# Designing an antibody Fv against a minor tail protein

The target is a minor tail protein, or possibly one domain of it: MSTATLKLRIENTYEDGAEVVTEAVVTVPLPYPDEDGERTDWEYDHIFPETGTGREDGDAWYDVKVVESTAPELLGKTFEFGY

The starting Fv, with its heavy and light chains each numbered sequentially: VH: QVQLQQSGPGLVKPSGTLSLTCAVSGASNIIRYYWSWVRQSPGRGLEWIGGINQGGRATYSPSLKSRVTMSVDQPKNQFSLHLTSVTAADTAVYYCARYSNRVTYWGQGTLVTVSS VL: DIQLTQSPSSLSVSVGDRVTITCRASQAIKDKLAWYQQKPGKAPKLLLYAASNLYSGVPSRFSGSGSGTDFTLTISSLQPEDFATYYCQHARFRWFFGGGTKVEIK

In silico complex, binder last:
């Protein structure tokens, strides 16, 4: 029963230079893994799906920040994805 | 614990094809990373060759795109570079690189010499 | 395309000196700049990411600042092991590197 609820602020940057900010609320399992490969899997499984909502299509770079968290250790963490 | 091991021939004849492979361990699905090849020579410094994003799409440096291809073989956990029609100007140390969450991890580097 | 211009291209310094290296981007890149140290025969080693964040295990004498187009790497008191070439990098859709700054110890 270890989960956290996060509010994410997502900056979507597109190759043409456009920038769109989106927000999401997500529930994620705890703990945030220590091991690099497990970390990447956790991020891909639980954070990455909340990206990609800023425009109907086009490759983007996503900068994610945890702006609210029920788990203090996750507050302020950042993630990056590129599609 | 994700580790990158490069392999491939260190000597390639002019007009031949340079082929390098980056074997990845410690990752369950290597397409979850942004992968790149970078090369370095005394006259050019660090030069990005191209990369494959997390969606599997390749983008190549404009100066090299006519001669370069990259691929991911997920069952083998391998990321590969092919550069055709090589000349002495392609002599360099080649690095595979992994980008994840603002951090770039580098392979050990492979010196490739183009010489007859 | 984004061009990253480092200056100076080289410098000769003494142990204990404060060293400042700049990187200028041809267009705004927010804080999306990394700094690397490279010694001969070795792969680049990450020092700082997101302009100012110190990577794990990097000595605190290294620091970075900047946002937008102008970025600075500072070594507060140069040590003998800091003799190396330093690169800035921007990594989004494509990767861009600065031309490097060679730091030589007198």
């Amino acid at each position: 029963m270890s989960t956290a609820t996060l509010k994410l602020r997502i900056e979507n940057t597109y190759e043409d230079g456009a920038e769109v900010v989106t927000e999401a609320v997500v529930t994620v399992p705890l703990p945030y893994p220590d091991e690099d490969g497990e970390r990447t899997d956790w991020e891909y499984d639980h954070i990455f799906p909340e990206t990609g909502t800023g425009r109907e299509d086009g490759d983007a770079w996503y900068d994610v920040k945890v702006v609210e968290s029920t788990a203090p250790e996750l507050l302020g963490k950042t993630f990056e994805f590129g599609y | 614990q994700v580790q990158l091991q490069q392999s491939g021939p260190g000597l390639v004849k002019p007009s031949g094809t340079l082929s390098l492979t980056c074997a990845v361990s410690g990752a369950s699905n290597i397409i979850r990373y942004y992968w790149s090849w970078v090369r370095q020579s005394p006259g050019r410094g660090l030069e990005w060759i191209g990369g494959i994003n997390q969606g599997g799409r390749a983008t190549y440096s404009p100066s090299l795109k006519s001669r370069v291809t990259m691929s991911v073989d997920q069952p083998k956990n391998q990321f590969s570079l092919h550069l055709t029609s090589v000349t002495a100007a392609d002599t360099a140390v080649y690095y595979c690189a992994r980008y994840s969450n603002r951090v770039t991890y580098w392979g050990q580097g492979t010196l490739v010499t183009v010489s007859s | 395309d984004i061009q990253l211009t480092q200056s100076p291209s080289s410098l000769s310094v003494s142990v204990g000196d404060r060293v400042t290296i700049t990187c200028r981007a041809s267009q705004a890149i927010k804080d999306k700049l990394a700094w690397y140290q490279q010694k001969p025969g070795k792969a680049p080693k990450l020092l700082l990411y997101a302009a100012s964040n110190l990577y794990s295990g990097v000595p605190s004498r290294f620091s970075g600042s900047g946002s937008g187009t102008d970025f600075t790497l500072t070594i507060s008191s140069l040590q003998p092991e800091d003799f190396a070439t330093y690169y800035c990098q921007h990594a989004r859709f494509r990767w861009f590197f600065g031309g490097g700054t060679k730091v030589e110890i007198k």

All structures and effects on binding described here are computed, not measured.

Trial 1. Heavy Y34K, Y99R, N101D and R102G together come out ahead in the prediction. In CDR-H1, Y34 lay against target W61; the lysine keeps that contact and adds a salt bridge and a backbone hydrogen bond to target E80. In CDR-H3, R99 turns the tyrosine's hydrogen bond with E80 into a salt bridge, and G102 gives up the arginine's bond to target T78 but binds E80 through its backbone. D101 settles against target F79, although close to the like-charged E43. Positive charge around E80 is a plausible source of the gain, even though light K32 loses its own bridge there. This design becomes the incumbent.

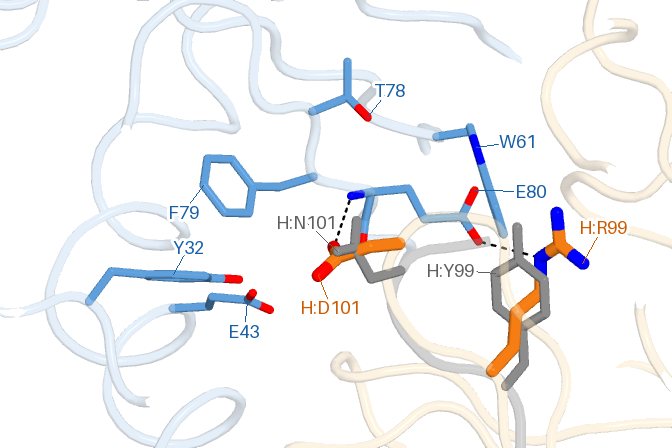
Heavy N101D and Y99R near target E43, F79 and E80, with old side chains gray, new ones orange and target residues blue. Each close-up shows one of several predicted models, with close polar atoms joined by dashes; the text goes by what most predictions agree on, which may be fewer bonds.

Trial 2. With heavy S28N, Y33I and D101Y and light F93R, the modelled interaction gets much weaker. No reliable pose emerges, so only the old contacts offer clues. Light F93, in CDR-L3, rested on a target patch that includes Y14, A60 and W61, and a flexible, charged arginine may be a poor replacement for its flat ring. Heavy S28, Y33 and D101 also touched the target, so the cause remains open.

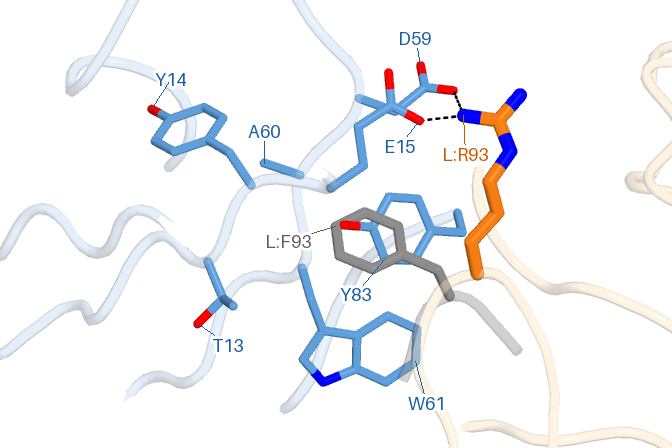
Light F93R beside target Y14, A60 and W61.

Trial 3. Heavy K34Y and V103I with light R92N fall behind the incumbent in the prediction. The restored tyrosine still meets target W61, but the lysine's salt bridge and hydrogen bond to E80 are gone, which probably matters. Light N92 keeps W61 while losing target T13, and heavy 103 makes no lasting contact as either residue.

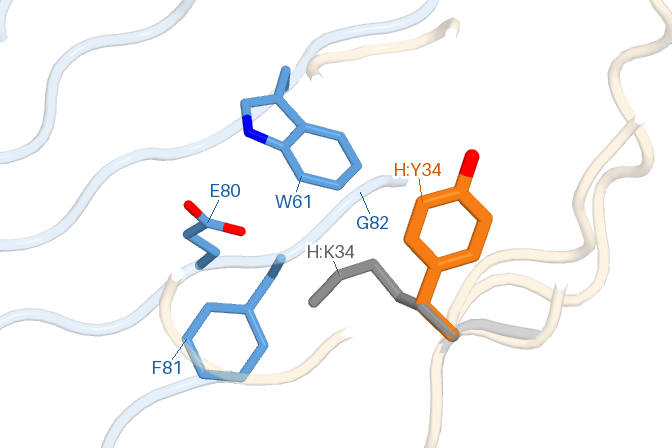
Heavy K34Y beside target W61 and E80.

Trial 4. Heavy S100T and V103I with light R92N are predicted to stabilize the complex. T100 only grazes target T40 and E43, I103 has no steady contact, and light N92 again keeps only W61. Meanwhile heavy R57, in CDR-H2, moves its salt bridge from target D59 to E15 and engages Y83. The substituted residues' own contacts do little to explain the gain. Since V103I and R92N also appear in trial 3, the setback there more likely reflects losing heavy K34, though S100T differs too. All three substitutions join the incumbent.

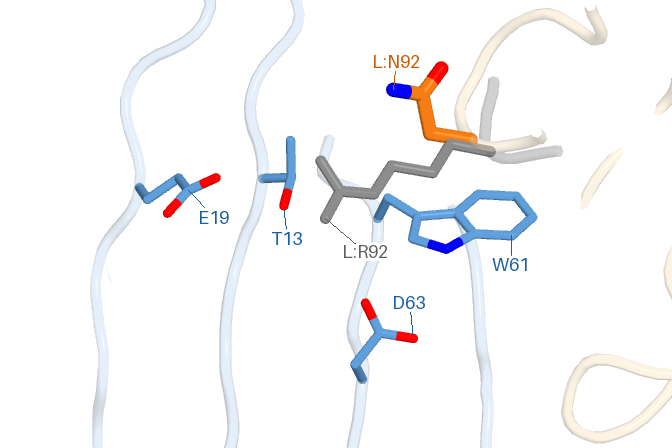
Light R92N near target T13 and W61.

Trial 5. Heavy G102N with light A91D and N92F comes out far behind in the prediction. Light F92 adds contact with target T13, while D91, like the alanine, only brushes W61. Heavy N102 loses the backbone bond to target E80, heavy D101 ends up near that same acid, and the heavy chain's N-terminus lets go of target E35 and D36. A rearranged CDR-H3 may outweigh the extra aromatic packing.

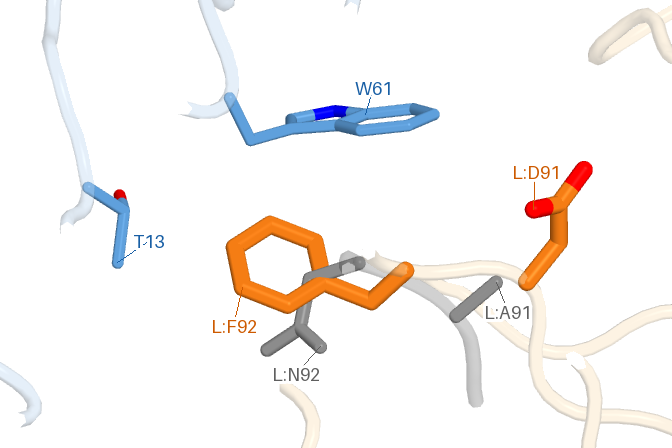
Light N92F and A91D beside target T13 and W61.

Trial 6. The modelled interaction weakens sharply with heavy N53W, Q54S and R98N and light N92W, leaving no trustworthy pose. In the incumbent, heavy N53 lies against target G82 and Y83, Q54 nestles against Y44, F48 and F81 while hydrogen bonding to G82, and R98 pairs with D36. Serine is probably too short to replace that glutamine, asparagine cannot form a salt bridge, and the tryptophans may crowd their sites.

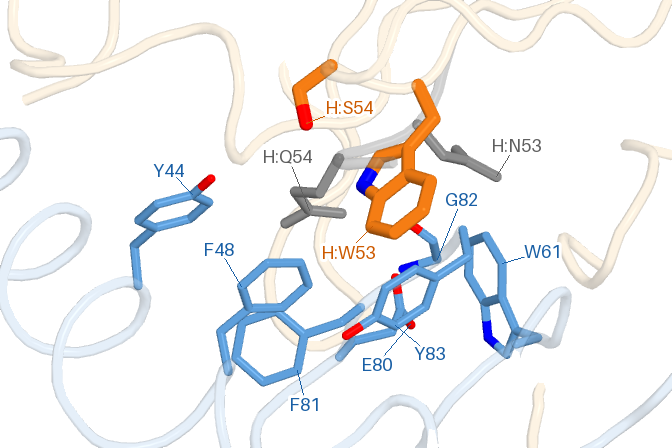
Heavy Q54S and N53W, laid onto the incumbent's pose, near target Y44, F48, F81 and G82.

Trial 7. Heavy I31L and Y33F with light A91T and F93P are predicted to destabilize the complex severely, and the Fv cannot be placed with confidence. Heavy I31 and light A91 made only glancing contacts, and heavy F33 retains the ring that lay on target T40. Light F93P is the most drastic change, since proline removes a broad aromatic contact and constrains the loop's backbone.

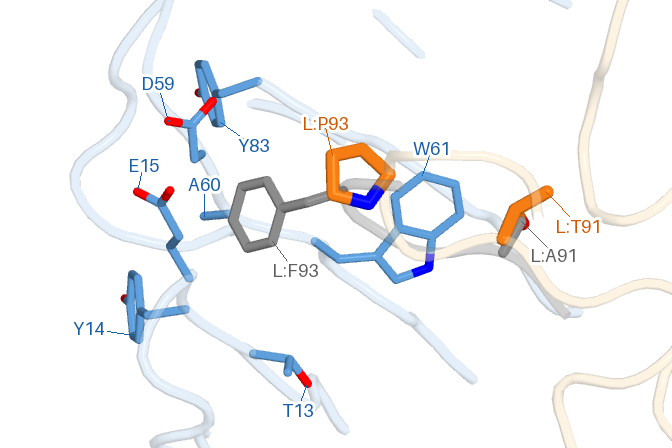
Light F93P and A91T near target Y14, A60 and W61.

Trial 8. Heavy K34D and Q54A with light N92G make the modelled interaction far weaker. Heavy D34 loses the lysine's contacts with target W61, E80 and F81, as might be expected when an acid replaces the partner of an acid. A54 loses the glutamine's aromatic packing and its bonds to target G82, and neighbouring heavy N53 comes away from G82 and Y83. Light G92 hardly reaches W61. The hold on the target's C-terminal strand thus loosens at several points.

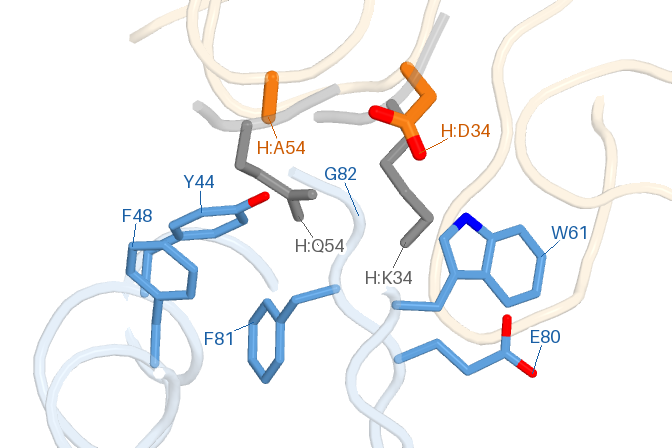
Heavy Q54A and K34D near target Y44, F48, E80 and G82.

Trial 9. Heavy Y33F and G102L with light N92R finish well behind in the prediction. The Fv adopts a different pose: heavy 33 moves from target T40 to P49, heavy 102 from E80 to Y44, and light 92 from W61 to the fringe of Y83. An earlier incumbent accommodated light R92, so suspicion falls more on the heavy substitutions, perhaps leucine altering the loop where glycine bonded to E80.

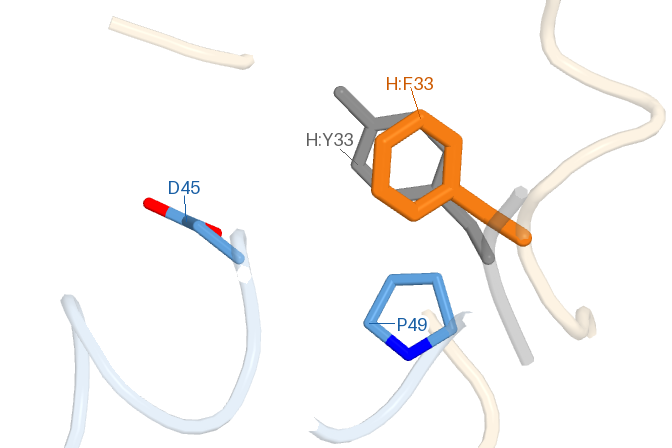
Heavy Y33F near target D45 and P49, with the old binder laid onto the new pose.

Trial 10. A large destabilization is predicted for heavy Y33D and R99I with light N92Y and F93L. Heavy D33 still touches target T40 and light Y92 still touches W61, while light L93 keeps part of its patch but loses T13 and Y14. Heavy I99 has no stable contact, and heavy K34 also loses its salt bridge to target E80. A hydrophobic side chain cannot balance a carboxylate, so the loss of these charge pairs is a likely contributor.

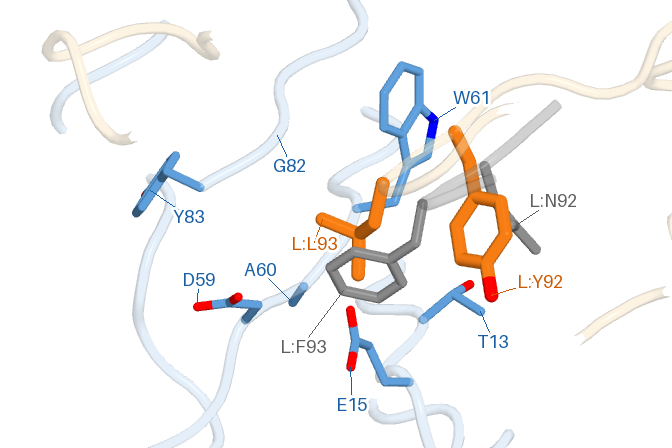
Light F93L and N92Y near target T13, E15, A60 and W61.

Trial 11. Heavy K34R and D101E with light F93G leave the modelled interaction much weaker, with no dependable pose. Arginine preserves the charge at heavy 34, though its larger head may not fit among target W61, E80 and F81. Glutamate lengthens an acid already near target E43, and glycine removes the light 93 side chain altogether. This trial therefore cannot show whether arginine alone would be tolerated.

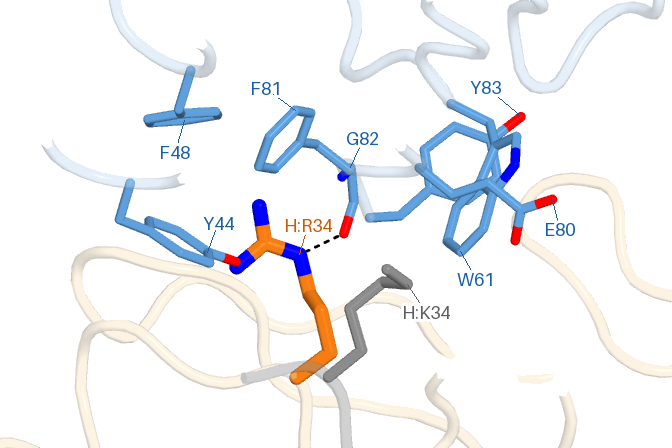
Heavy K34R among target W61, E80 and F81.

Trial 12. Heavy T100N and D101N with light K32R come out behind in the prediction. Heavy N100 gains hydrogen bonds to target T40 and E43, and N101 replaces the like-charge approach to E43 with a hydrogen bond. Light R32, in CDR-L1, keeps the salt bridges to target E11 and D63. Elsewhere, heavy N53 leaves target Y83 and heavy R99 leaves W61. The contacts do not clearly explain the result, a reminder that added hydrogen bonds need not improve a design.

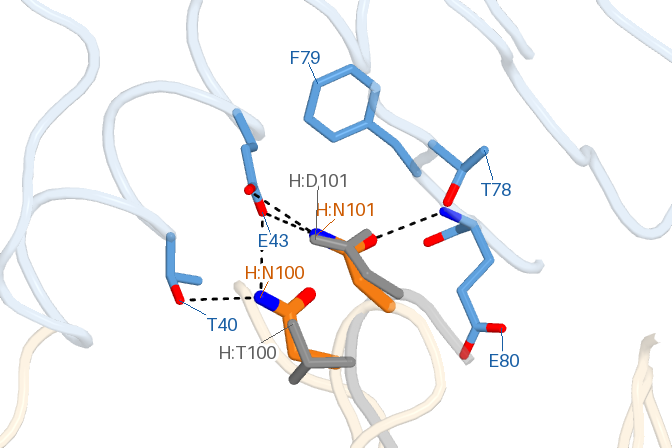
Heavy D101N and T100N near target T40, E43 and F79.

Trial 13. Heavy I31F and D101E with light A91Y and F93S are predicted to destabilize the complex greatly, and no convincing pose is found. Heavy I31 and light A91 only skimmed target Y44 and W61, but a slight contact does not guarantee room for a ring. Serine also cannot cover the surface that light F93 did, and heavy E101 may worsen the repulsion from target E43.

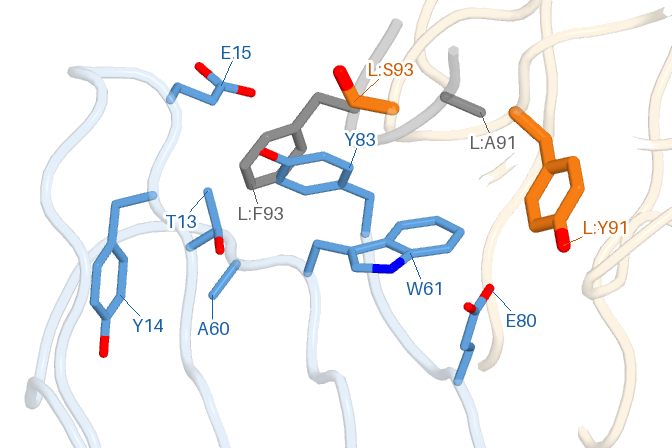
Light F93S and A91Y near target Y14, A60 and W61.

Trial 14. With heavy G55R, R99I and D101E, the design drops far behind in the prediction. The pose shifts, and R55 reaches target F48 and hydrogen bonds to T51. However, I99 and E101 make no lasting contacts, giving up their predecessors' bonds to target E80, and the heavy N-terminus leaves E35 and D36. The new CDR-H2 contacts apparently cannot make up for these losses.

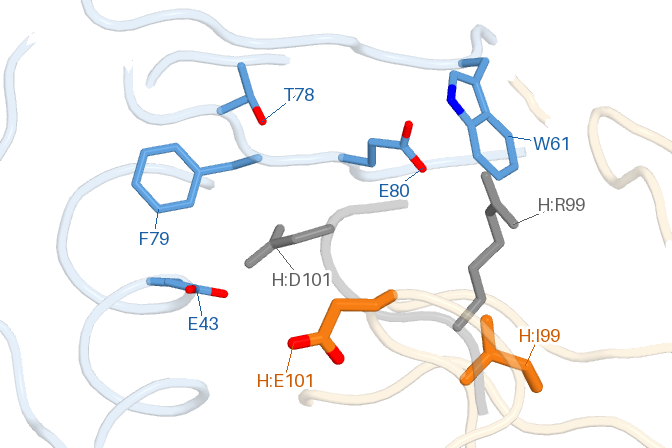
Heavy D101E and R99I near target E43, F79 and E80.

Trial 15. The modelled interaction gets much weaker under heavy I31V, R32Q and G102A and light F93L, and the pose becomes uncertain. Heavy R32 lay against target Y44 and formed salt bridges with D41 and D45, which neutral glutamine cannot do. Alanine may disturb the backbone bond from heavy 102 to target E80, and leucine offers less surface than light F93. Individually modest substitutions may add up here.

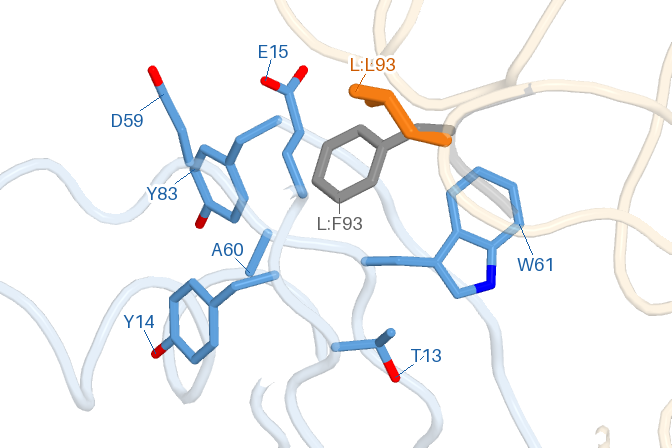
Light F93L, laid onto the incumbent's pose, near target Y14, A60 and W61.

Trial 16. Heavy S28K, N53E and R57H with light K32D are predicted to destabilize the complex substantially. Heavy K28 loses the serine's hydrogen bond to target D41, E53 keeps Y83 but not G82, and H57 loses both E15 and Y83. Light D32 exchanges salt bridges with target E11 and D63 for a position near the like-charged E80. Removing positive partners and adding acids probably suits this acidic surface poorly.

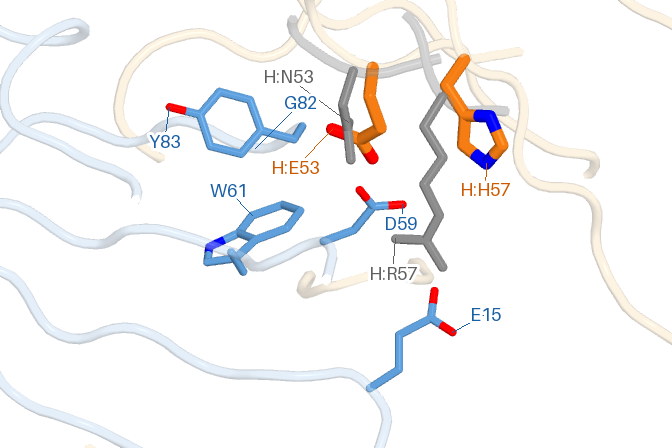
Heavy N53E and R57H near target E15, D59 and Y83.

The best design overall comes from trial 4. It carries heavy Y34K, Y99R, S100T, N101D, R102G and V103I and light R92N, and comes out far ahead of the start in the prediction, with a confidently modelled interface.

Its sequence is: VH: QVQLQQSGPGLVKPSGTLSLTCAVSGASNIIRYKWSWVRQSPGRGLEWIGGINQGGRATYSPSLKSRVTMSVDQPKNQFSLHLTSVTAADTAVYYCARRTDGITYWGQGTLVTVSS VL: DIQLTQSPSSLSVSVGDRVTITCRASQAIKDKLAWYQQKPGKAPKLLLYAASNLYSGVPSRFSGSGSGTDFTLTISSLQPEDFATYYCQHANFRWFFGGGTKVEIK

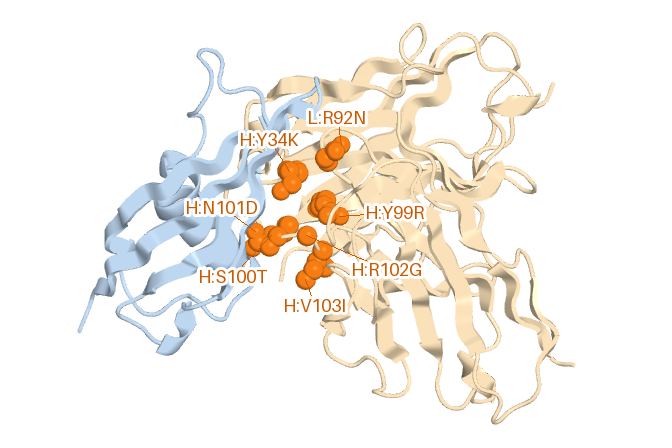
The final complex, with the target pale blue, the binder pale orange and side chains that differ from the start as orange spheres.

The predictions favor positive side chains placed against this target's acids. Heavy K34 and R99 converge on target E80, heavy R32 pairs with D41 and D45, heavy R57 with E15, and heavy R98 with D36, while light K30 and K32 cover E11, E19 and D63. They also favor close packing on the target's aromatic residues: phenylalanine at light 93 against Y14 and W61, and glutamine at heavy 54 against Y44, F48 and F81. Heavy Q54, D101 and G102 secure the target's C-terminal strand with hydrogen bonds to G82 and E80.

Designs fare worse in the predictions when they neutralize or reverse those positive charges, replace light F93, shorten heavy Q54, or enlarge the incumbent's heavy G102 or light A91. Charge is not a universal rule, since the best design contains heavy D101 and has given up arginines at heavy 102 and light 92. Because every substitution was tried alongside others, these preferences are inferences from combinations.